The target is a DUF4258 domain-containing protein from Thermomonosporaceae.

Target sequence: MNPYRTVFTDEADLEVRGLPKRPSVALYDTLVEVSRDPWQRTHRDAVMGDEAFRFATFDHGDGVVHVWINEQDRIVIVQSITWIG

Starting nanobody binder, numbered sequentially along the chain: EVQLVESGGGVVQPGRSLRLSCAASGFTFGIQISHWVRQAPGKGLEWIGNIFGSRTTFYNPSLKSLVTISRDDSTNTLYLQMNSLRAEDTAIYYCARIDLSRGDDPEVFVSWGKGTLVTVSS

Co-folded model of the target and the binder:
Amino acid sequence: MNPYRTVFTDEADLEVRGLPKRPSVALYDTLVEVSRDPWQRTHRDAVMGDEAFRFATFDHGDGVVHVWINEQDRIVIVQSITWIG
Amino acid sequence: EVQLVESGGGVVQPGRSLRLSCAASGFTFGIQISHWVRQAPGKGLEWIGNIFGSRTTFYNPSLKSLVTISRDDSTNTLYLQMNSLRAEDTAIYYCARIDLSRGDDPEVFVSWGKGTLVTVSS
Repeated sequence: MNPYRTVFTDEADLEVRGLPKRPSVALYDTLVEVSRDPWQRTHRDAVMGDEAFRFATFDHGDGVVHVWINEQDRIVIVQSITWIG
Repeated sequence: EVQLVESGGGVVQPGRSLRLSCAASGFTFGIQISHWVRQAPGKGLEWIGNIFGSRTTFYNPSLKSLVTISRDDSTNTLYLQMNSLRAEDTAIYYCARIDLSRGDDPEVFVSWGKGTLVTVSS
């Protein structure tokens, strides 16, 4: 299957630019996997109620990325990035 | 295992500010995704925003200019600052928390508080 297209919000773009190289590489590796199978490679955030709002971990659980899956257009929109390492 | 208790609700006049607190009992080490959610009378749940760690936040775009979420790690307390309150902000305010275990295959745990009522009335 063709991968979903990955886009960043302006805020997420700023957040990724603030990451050190190692967690940044880990994030991009995770986003490649998410783009190939986003519903299987992310978790539903039950609090938000919207099943298209998802998150995935990166860097051995030290990072979390939130995404929105636009199934109609086959887009994964990166909403926010948190890294605590 | 984490228990959440909201506080700081009450009756406030329109235009005023209010800070709500969510105290967590229990202790975790790892990523915590903390949320504030509200439910106005006769309406469904409305997500307000979240915080990851102590400093990264994401907000409902319709509320972004009115609210600030923060966390005090030393007291394990989550805060919601609300400004310029309006009658439409009358709601029960809940905190919720997703705890992720550390590691390559983290487990996910979700906890909800019981809520605190905010009434905005003249």

All structures and binding outcomes here are predictions, with no affinity measurements behind them.

Trial 1 applies I33N/H35R/D104N to the starting binder, the initial reference. In CDR1, I33 rests on target H66, while H35 hydrogen-bonds to target D45 and touches V47 and M48; D104 in CDR3 hydrogen-bonds to target H60. The result is a large predicted loss. The variant cannot be placed reliably on the target, so the cause is uncertain, though arginine may fit poorly in the histidine's space.

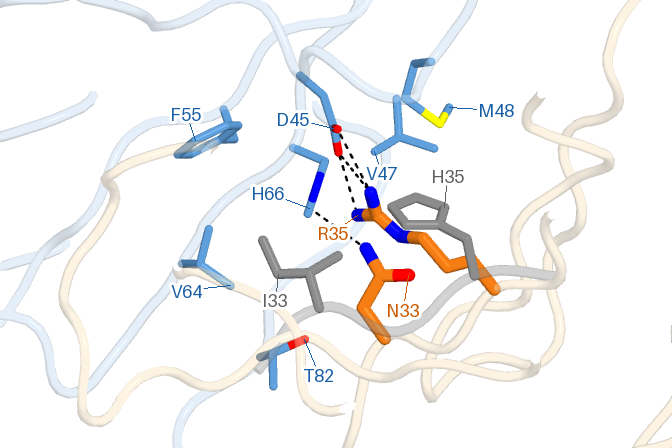
Binder swaps H35R/I33N near target D45, V47 and H66, with old side chains gray, new ones orange and target residues blue. In every panel, a dashed line is a polar contact in that particular model; the text goes by what most predictions agree on, which may be fewer bonds.

Trial 2 tests I31L/F58L. Binder I31 in CDR1 lies against target D62, G63, V64 and I84, and F58 in CDR2 against target Q79. Computed binding is essentially unchanged, and the reference stays. L31 meets target G61, D62 and I84, while L58 only grazes target S80. Leucine seems tolerated at both sites, unless opposing effects cancel.

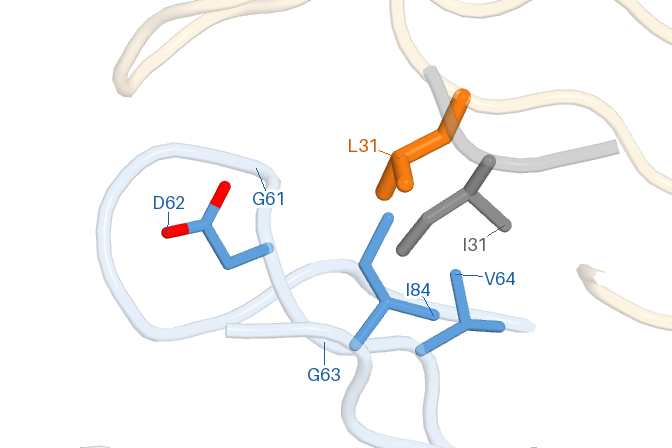
Binder swap I31L beside target G61, D62, V64 and I84.

Trial 3 combines I33Q/P106F/V108Y. Binder I33 contacts target H66, and the CDR3 residues P106 and V108 contact target T57 and F55, respectively. The variant comes out far behind in the prediction, with no dependable model of the complex. A polar residue at 33 or crowding by the new aromatic rings could be responsible.

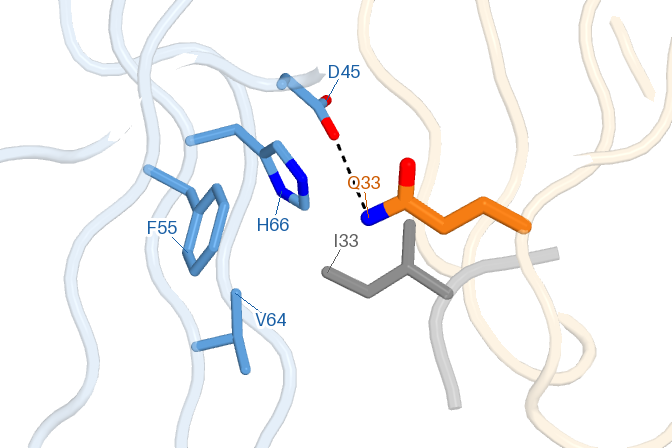
Binder swap I33Q among target D45, F55, V64 and H66.

Trial 4 makes the swaps F52V/V108I. Binder F52 in CDR2 spans target H66, S80 and T82, and V108 leans on target F55. Computed binding goes up sharply, and this variant becomes the reference. V52 keeps only the contact with target T82, while I108 reaches target H43 as well as F55. Removing the ring may let CDR2 settle more comfortably, and the longer isoleucine may fill spare room, but the two contributions cannot be separated.

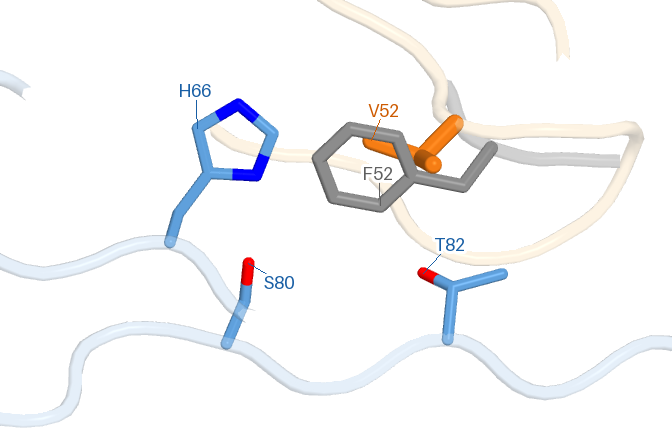
Binder swap F52V facing target H66, S80 and T82.

Trial 5 introduces N50V/A96L. Binder N50 in CDR2 lightly brushes target F53 and H66, and A96, at the base of CDR3, touches target V47. The pair is expected to hurt considerably and is dropped. V50 makes no lasting contact. L96 still meets target V47, but binder I98 and W112 lose it, and I98 also leaves target D45. The larger leucine may push its neighbors off this patch.

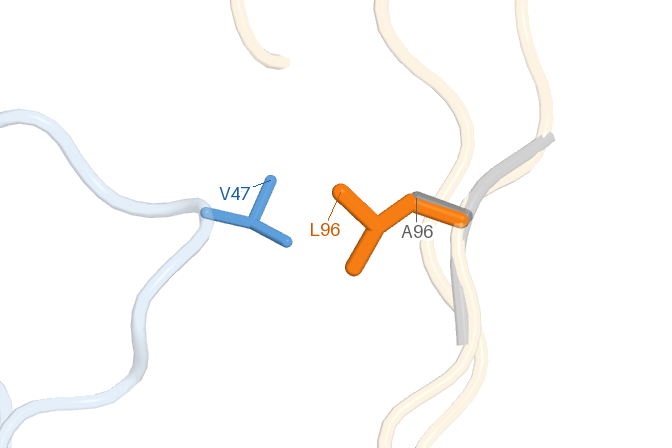
Binder swap A96L next to target V47.

Trial 6 tests V52I/G103I. Binder V52 touches target T82, and the backbone of G103 in CDR3 hydrogen-bonds to the backbone of target H60 and G61. Computed binding goes down steeply. I52 adds target H66, and I103 trades the backbone bonds for packing against target H43 and F55. Binder D104, P106 and I108 lose their respective interactions with target H60, T57 and F55, suggesting that a branched side chain disrupts a loop shape that glycine allows.

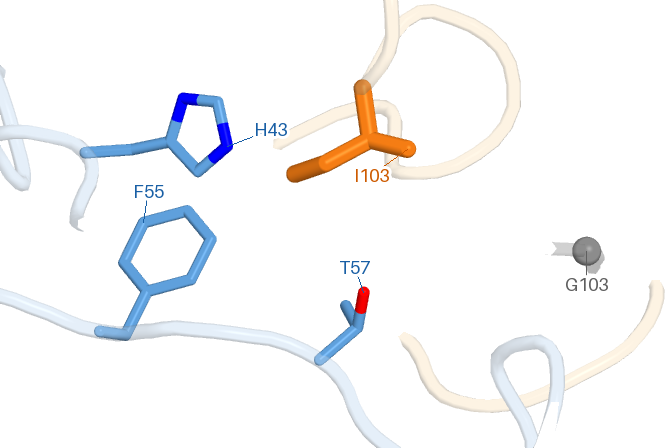
Binder swap G103I near target H43, F55 and T57, with the old binder laid onto the new pose.

Trial 7 applies I33T/H35Y/F58Q. In the current reference, binder I33 contacts target F55 and H66, H35 bonds to target D45 and touches V47, and F58 lies on target F53 and W68. The variant comes out behind in the prediction. Y35 retains the bond to target D45 and Q58 forms one to target S80, but T33 hardly reaches target H66. The polar replacements probably fail to repay the hydrophobic packing lost at 33 and 58.

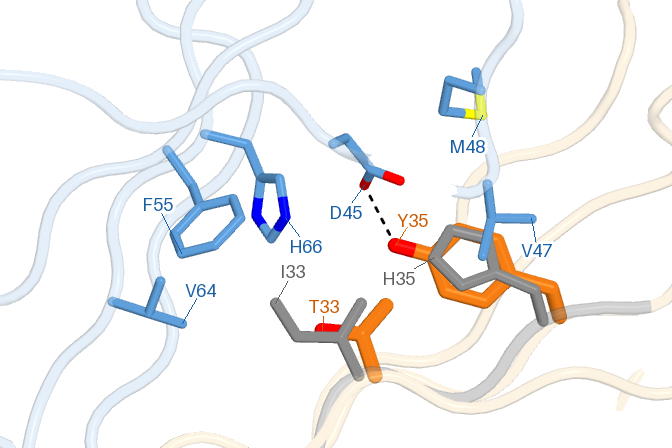
Binder swaps H35Y/I33T with target D45, V47, M48, F55 and H66.

Trial 8 pairs I31V/I33E. Binder I31 sits against target D62, G63, V64 and I84, and I33 against target F55 and H66. A large predicted loss follows, and no trustworthy binding geometry emerges. Glutamate may be costly to bury near the acidic target D45, although the shorter side chain at 31 could also contribute.

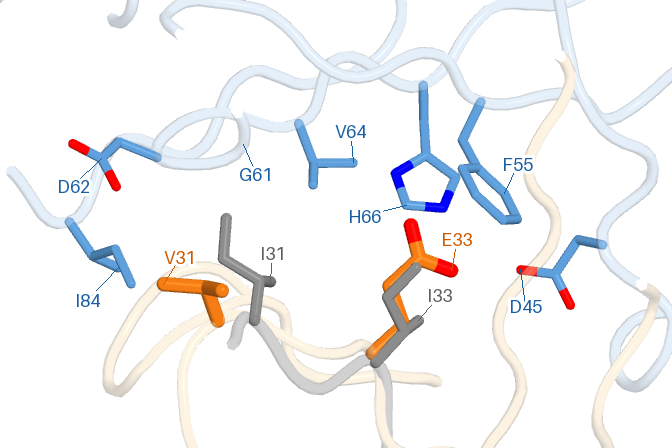
Binder swaps I31V/I33E near target D45, D62, H66 and I84, with the variant laid onto the earlier design's pose.

Trial 9 makes the swaps I33Q/H35F/F58L. Binder I33 covers target F55 and H66, H35 engages target D45 and V47, and F58 meets target F53 and W68. These swaps are expected to hurt badly. The placement is too uncertain to assign new contacts, but phenylalanine cannot supply histidine's side-chain hydrogen bond, and glutamine again makes position 33 polar; either may matter.

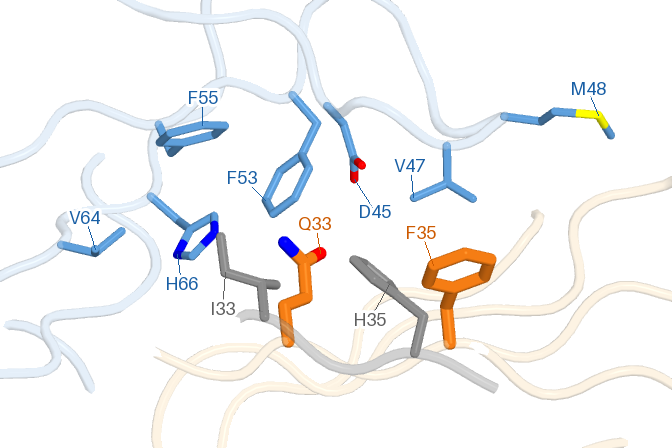
Binder swaps I33Q/H35F beside target D45, V47, F55 and H66.

Trial 10 changes CDR3 with P106H/I108L. Binder P106 rests on target T57, and I108 on target H43 and F55. Computed binding falls far below that of the reference. L108 keeps the same partners, but H106 finds no stable contact and binder D104 loses its hydrogen bond to target H60. Proline's rigidity may help hold this loop in place, though the altered branching at 108 is not ruled out.

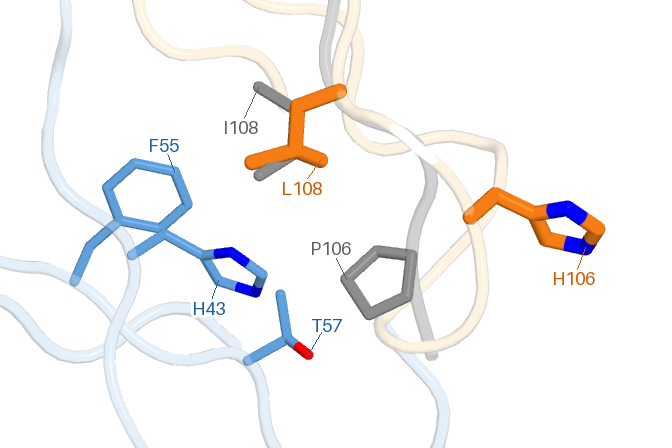
Binder swaps I108L/P106H near target H43, F55 and T57.

Trial 11 tests I31W/I33L. Binder I31 adjoins target D62, G63, V64 and I84, while I33 adjoins target F55 and H66. The prediction puts the variant far behind and leaves its position on the target unresolved. Both replacements are hydrophobic, which suggests that size or shape also matters at one or both sites.

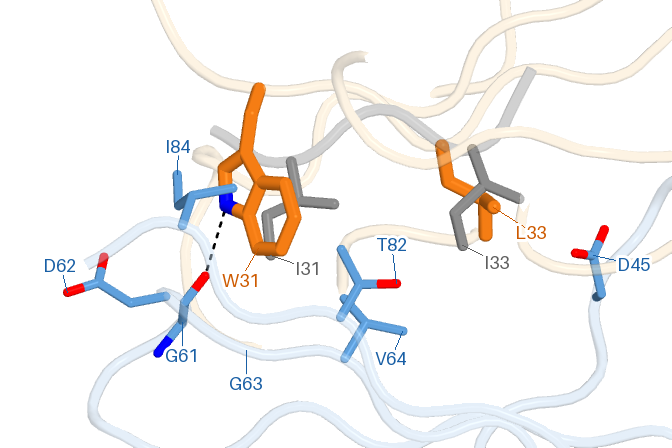
Binder swaps I31W/I33L among target D62, V64, H66 and I84.

Trial 12 changes CDR2 with R55I/F58I. Binder R55 has no consistent target contact, and F58 touches target F53 and W68. The outcome is a predicted gain, and both swaps join the reference. I55 now leans on target T82, and I58 contacts target F53, H66, Q79 and S80. Compact nonpolar side chains appear to suit this strand surface, though either swap could account for the gain.

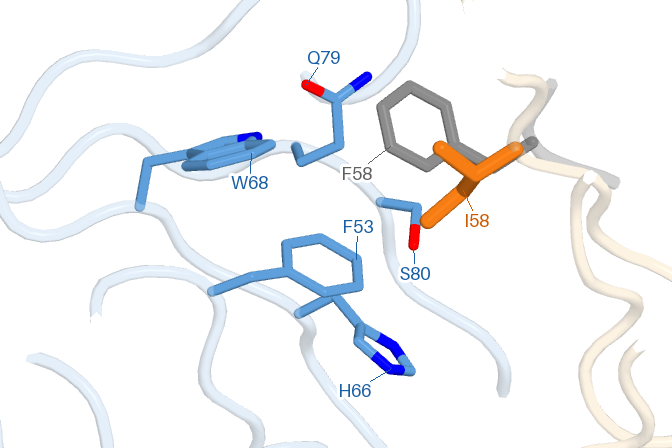
Binder swap F58I with target F53, H66, W68, Q79 and S80.

Trial 13 introduces G30Y/G53N/I58L. Binder G30 in CDR1 and G53 in CDR2 lack steady partners, while I58 touches target F53, H66, Q79 and S80. The variant comes out ahead in the prediction and becomes the reference. Y30 hydrogen-bonds to target D62 and lies against D62 and I84, N53 skims target I84, and L58 retains only target Q79. Binder I31 gives up target D62 and G63, and I33 gives up target F55. Tyrosine's ring and hydroxyl plausibly outweigh these losses, but its effect is not isolated.

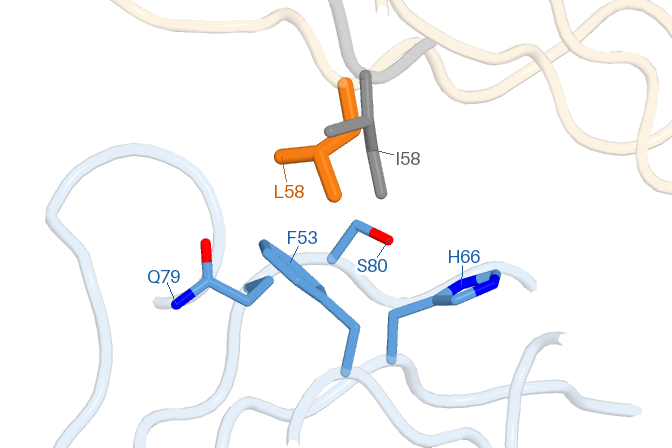
Binder swap I58L beside target F53, H66, Q79 and S80.

Trial 14 pairs I33Y/T56Y. Binder I33 contacts target H66, and T56 in CDR2 hydrogen-bonds to target T82 and the backbone of I81. Computed binding goes down sharply, without a credible bound arrangement. Tyrosine's hydroxyl probably sits too far out to reproduce threonine's bonds, and a ring at 33 may be too bulky.

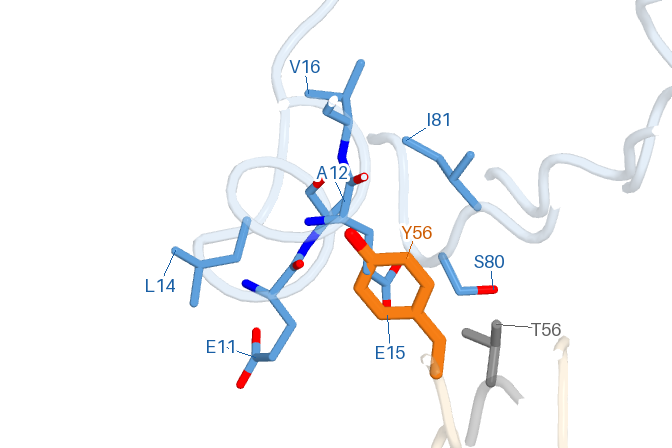
Binder swap T56Y near target E11, E15, S80 and I81, with the variant laid onto the earlier design's pose.

Trial 15 applies I33K/A96L. Binder I33 rests on target H66, and A96 on target V47. The predicted loss is large. K33 forms a salt bridge with target D45, hydrogen-bonds to H66 and touches F55, whereas L96 loses steady contact and binder D104 stops packing against target H60. The cost of burying a charge, the extra bulk at 96, or both may exceed the value of the new bonds.

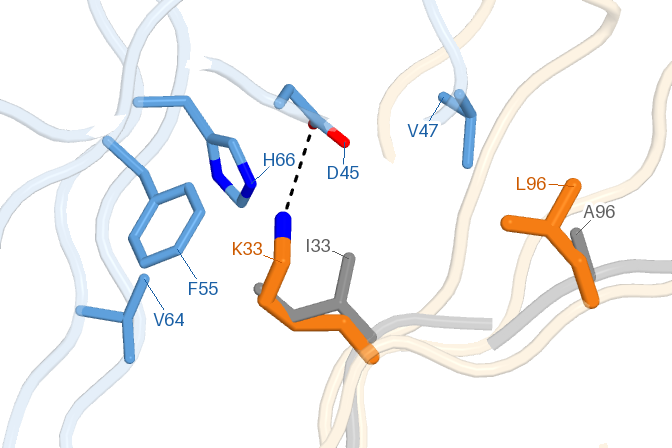
Binder swaps I33K/A96L with target D45, V47, F55 and H66.

Trial 16 combines N53G/I55L/L100I. Binder N53 grazes target I84, I55 touches target T82, and L100 in CDR3 touches target F55. The set is expected to hurt, and the reference stands. G53 has no stable contact, L55 and I100 keep their partners, and binder I31, I33 and G103 regain interactions with target D62, F55 and H60, respectively. These contacts do not readily explain the loss.

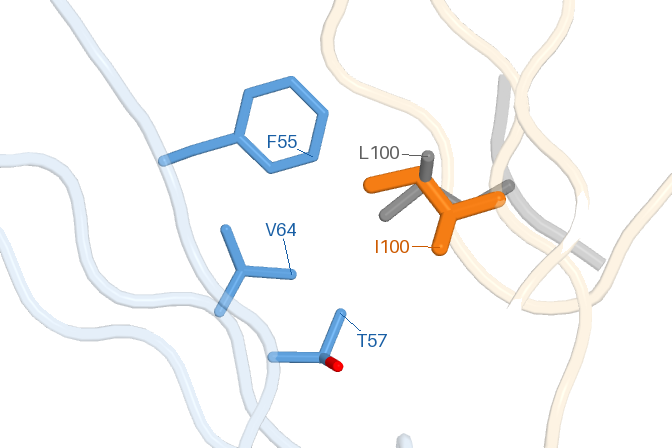
Binder swap L100I near target F55, T57 and V64.

The best design overall is that of trial 13, far ahead of the start in predicted binding. It carries G30Y/F52V/G53N/R55I/F58L/V108I, accumulated in trials 4, 12 and 13.

Final sequence: EVQLVESGGGVVQPGRSLRLSCAASGFTFYIQISHWVRQAPGKGLEWIGNIVNSITTLYNPSLKSLVTISRDDSTNTLYLQMNSLRAEDTAIYYCARIDLSRGDDPEIFVSWGKGTLVTVSS

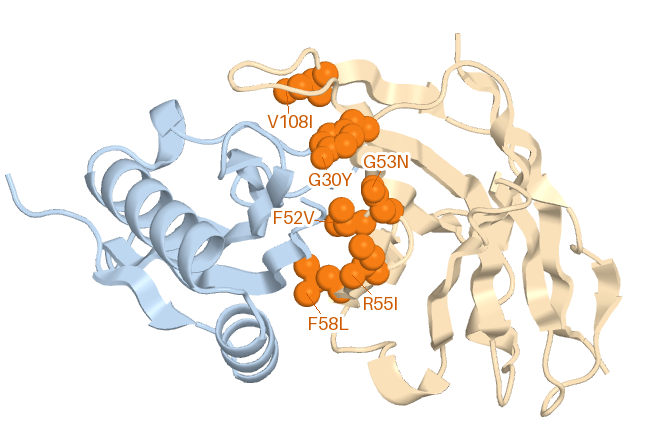
The whole final complex, with the target pale blue, the binder pale orange and side chains that differ from the start as orange spheres.

Against this target, the predictions favor compact hydrophobic side chains on the strand surface: binder I33 on target H66, V52 and I55 on target T82, leucine or isoleucine at 58 near target Q79, and I98, L100 and I108 around target F55. Binder I31 covers target V64 and I84, and a small A96 shares target V47 with I98 and W112. The favored polar links run from binder Y30 and R102 to target D62, H35 to target D45, T56 to target I81 and T82, D104 to target H60, and K64 to target E11.

Because the swaps come in groups, preferences at single positions remain inferences. Every variant that replaces binder I33 or H35 falls behind in the prediction, even when the substitute forms a salt bridge or hydrogen bond. The predictions also favor avoiding bulk at binder positions 31, 56 and 96, and keeping G103 and P106, which appear to hold CDR3 against the target's H60 loop.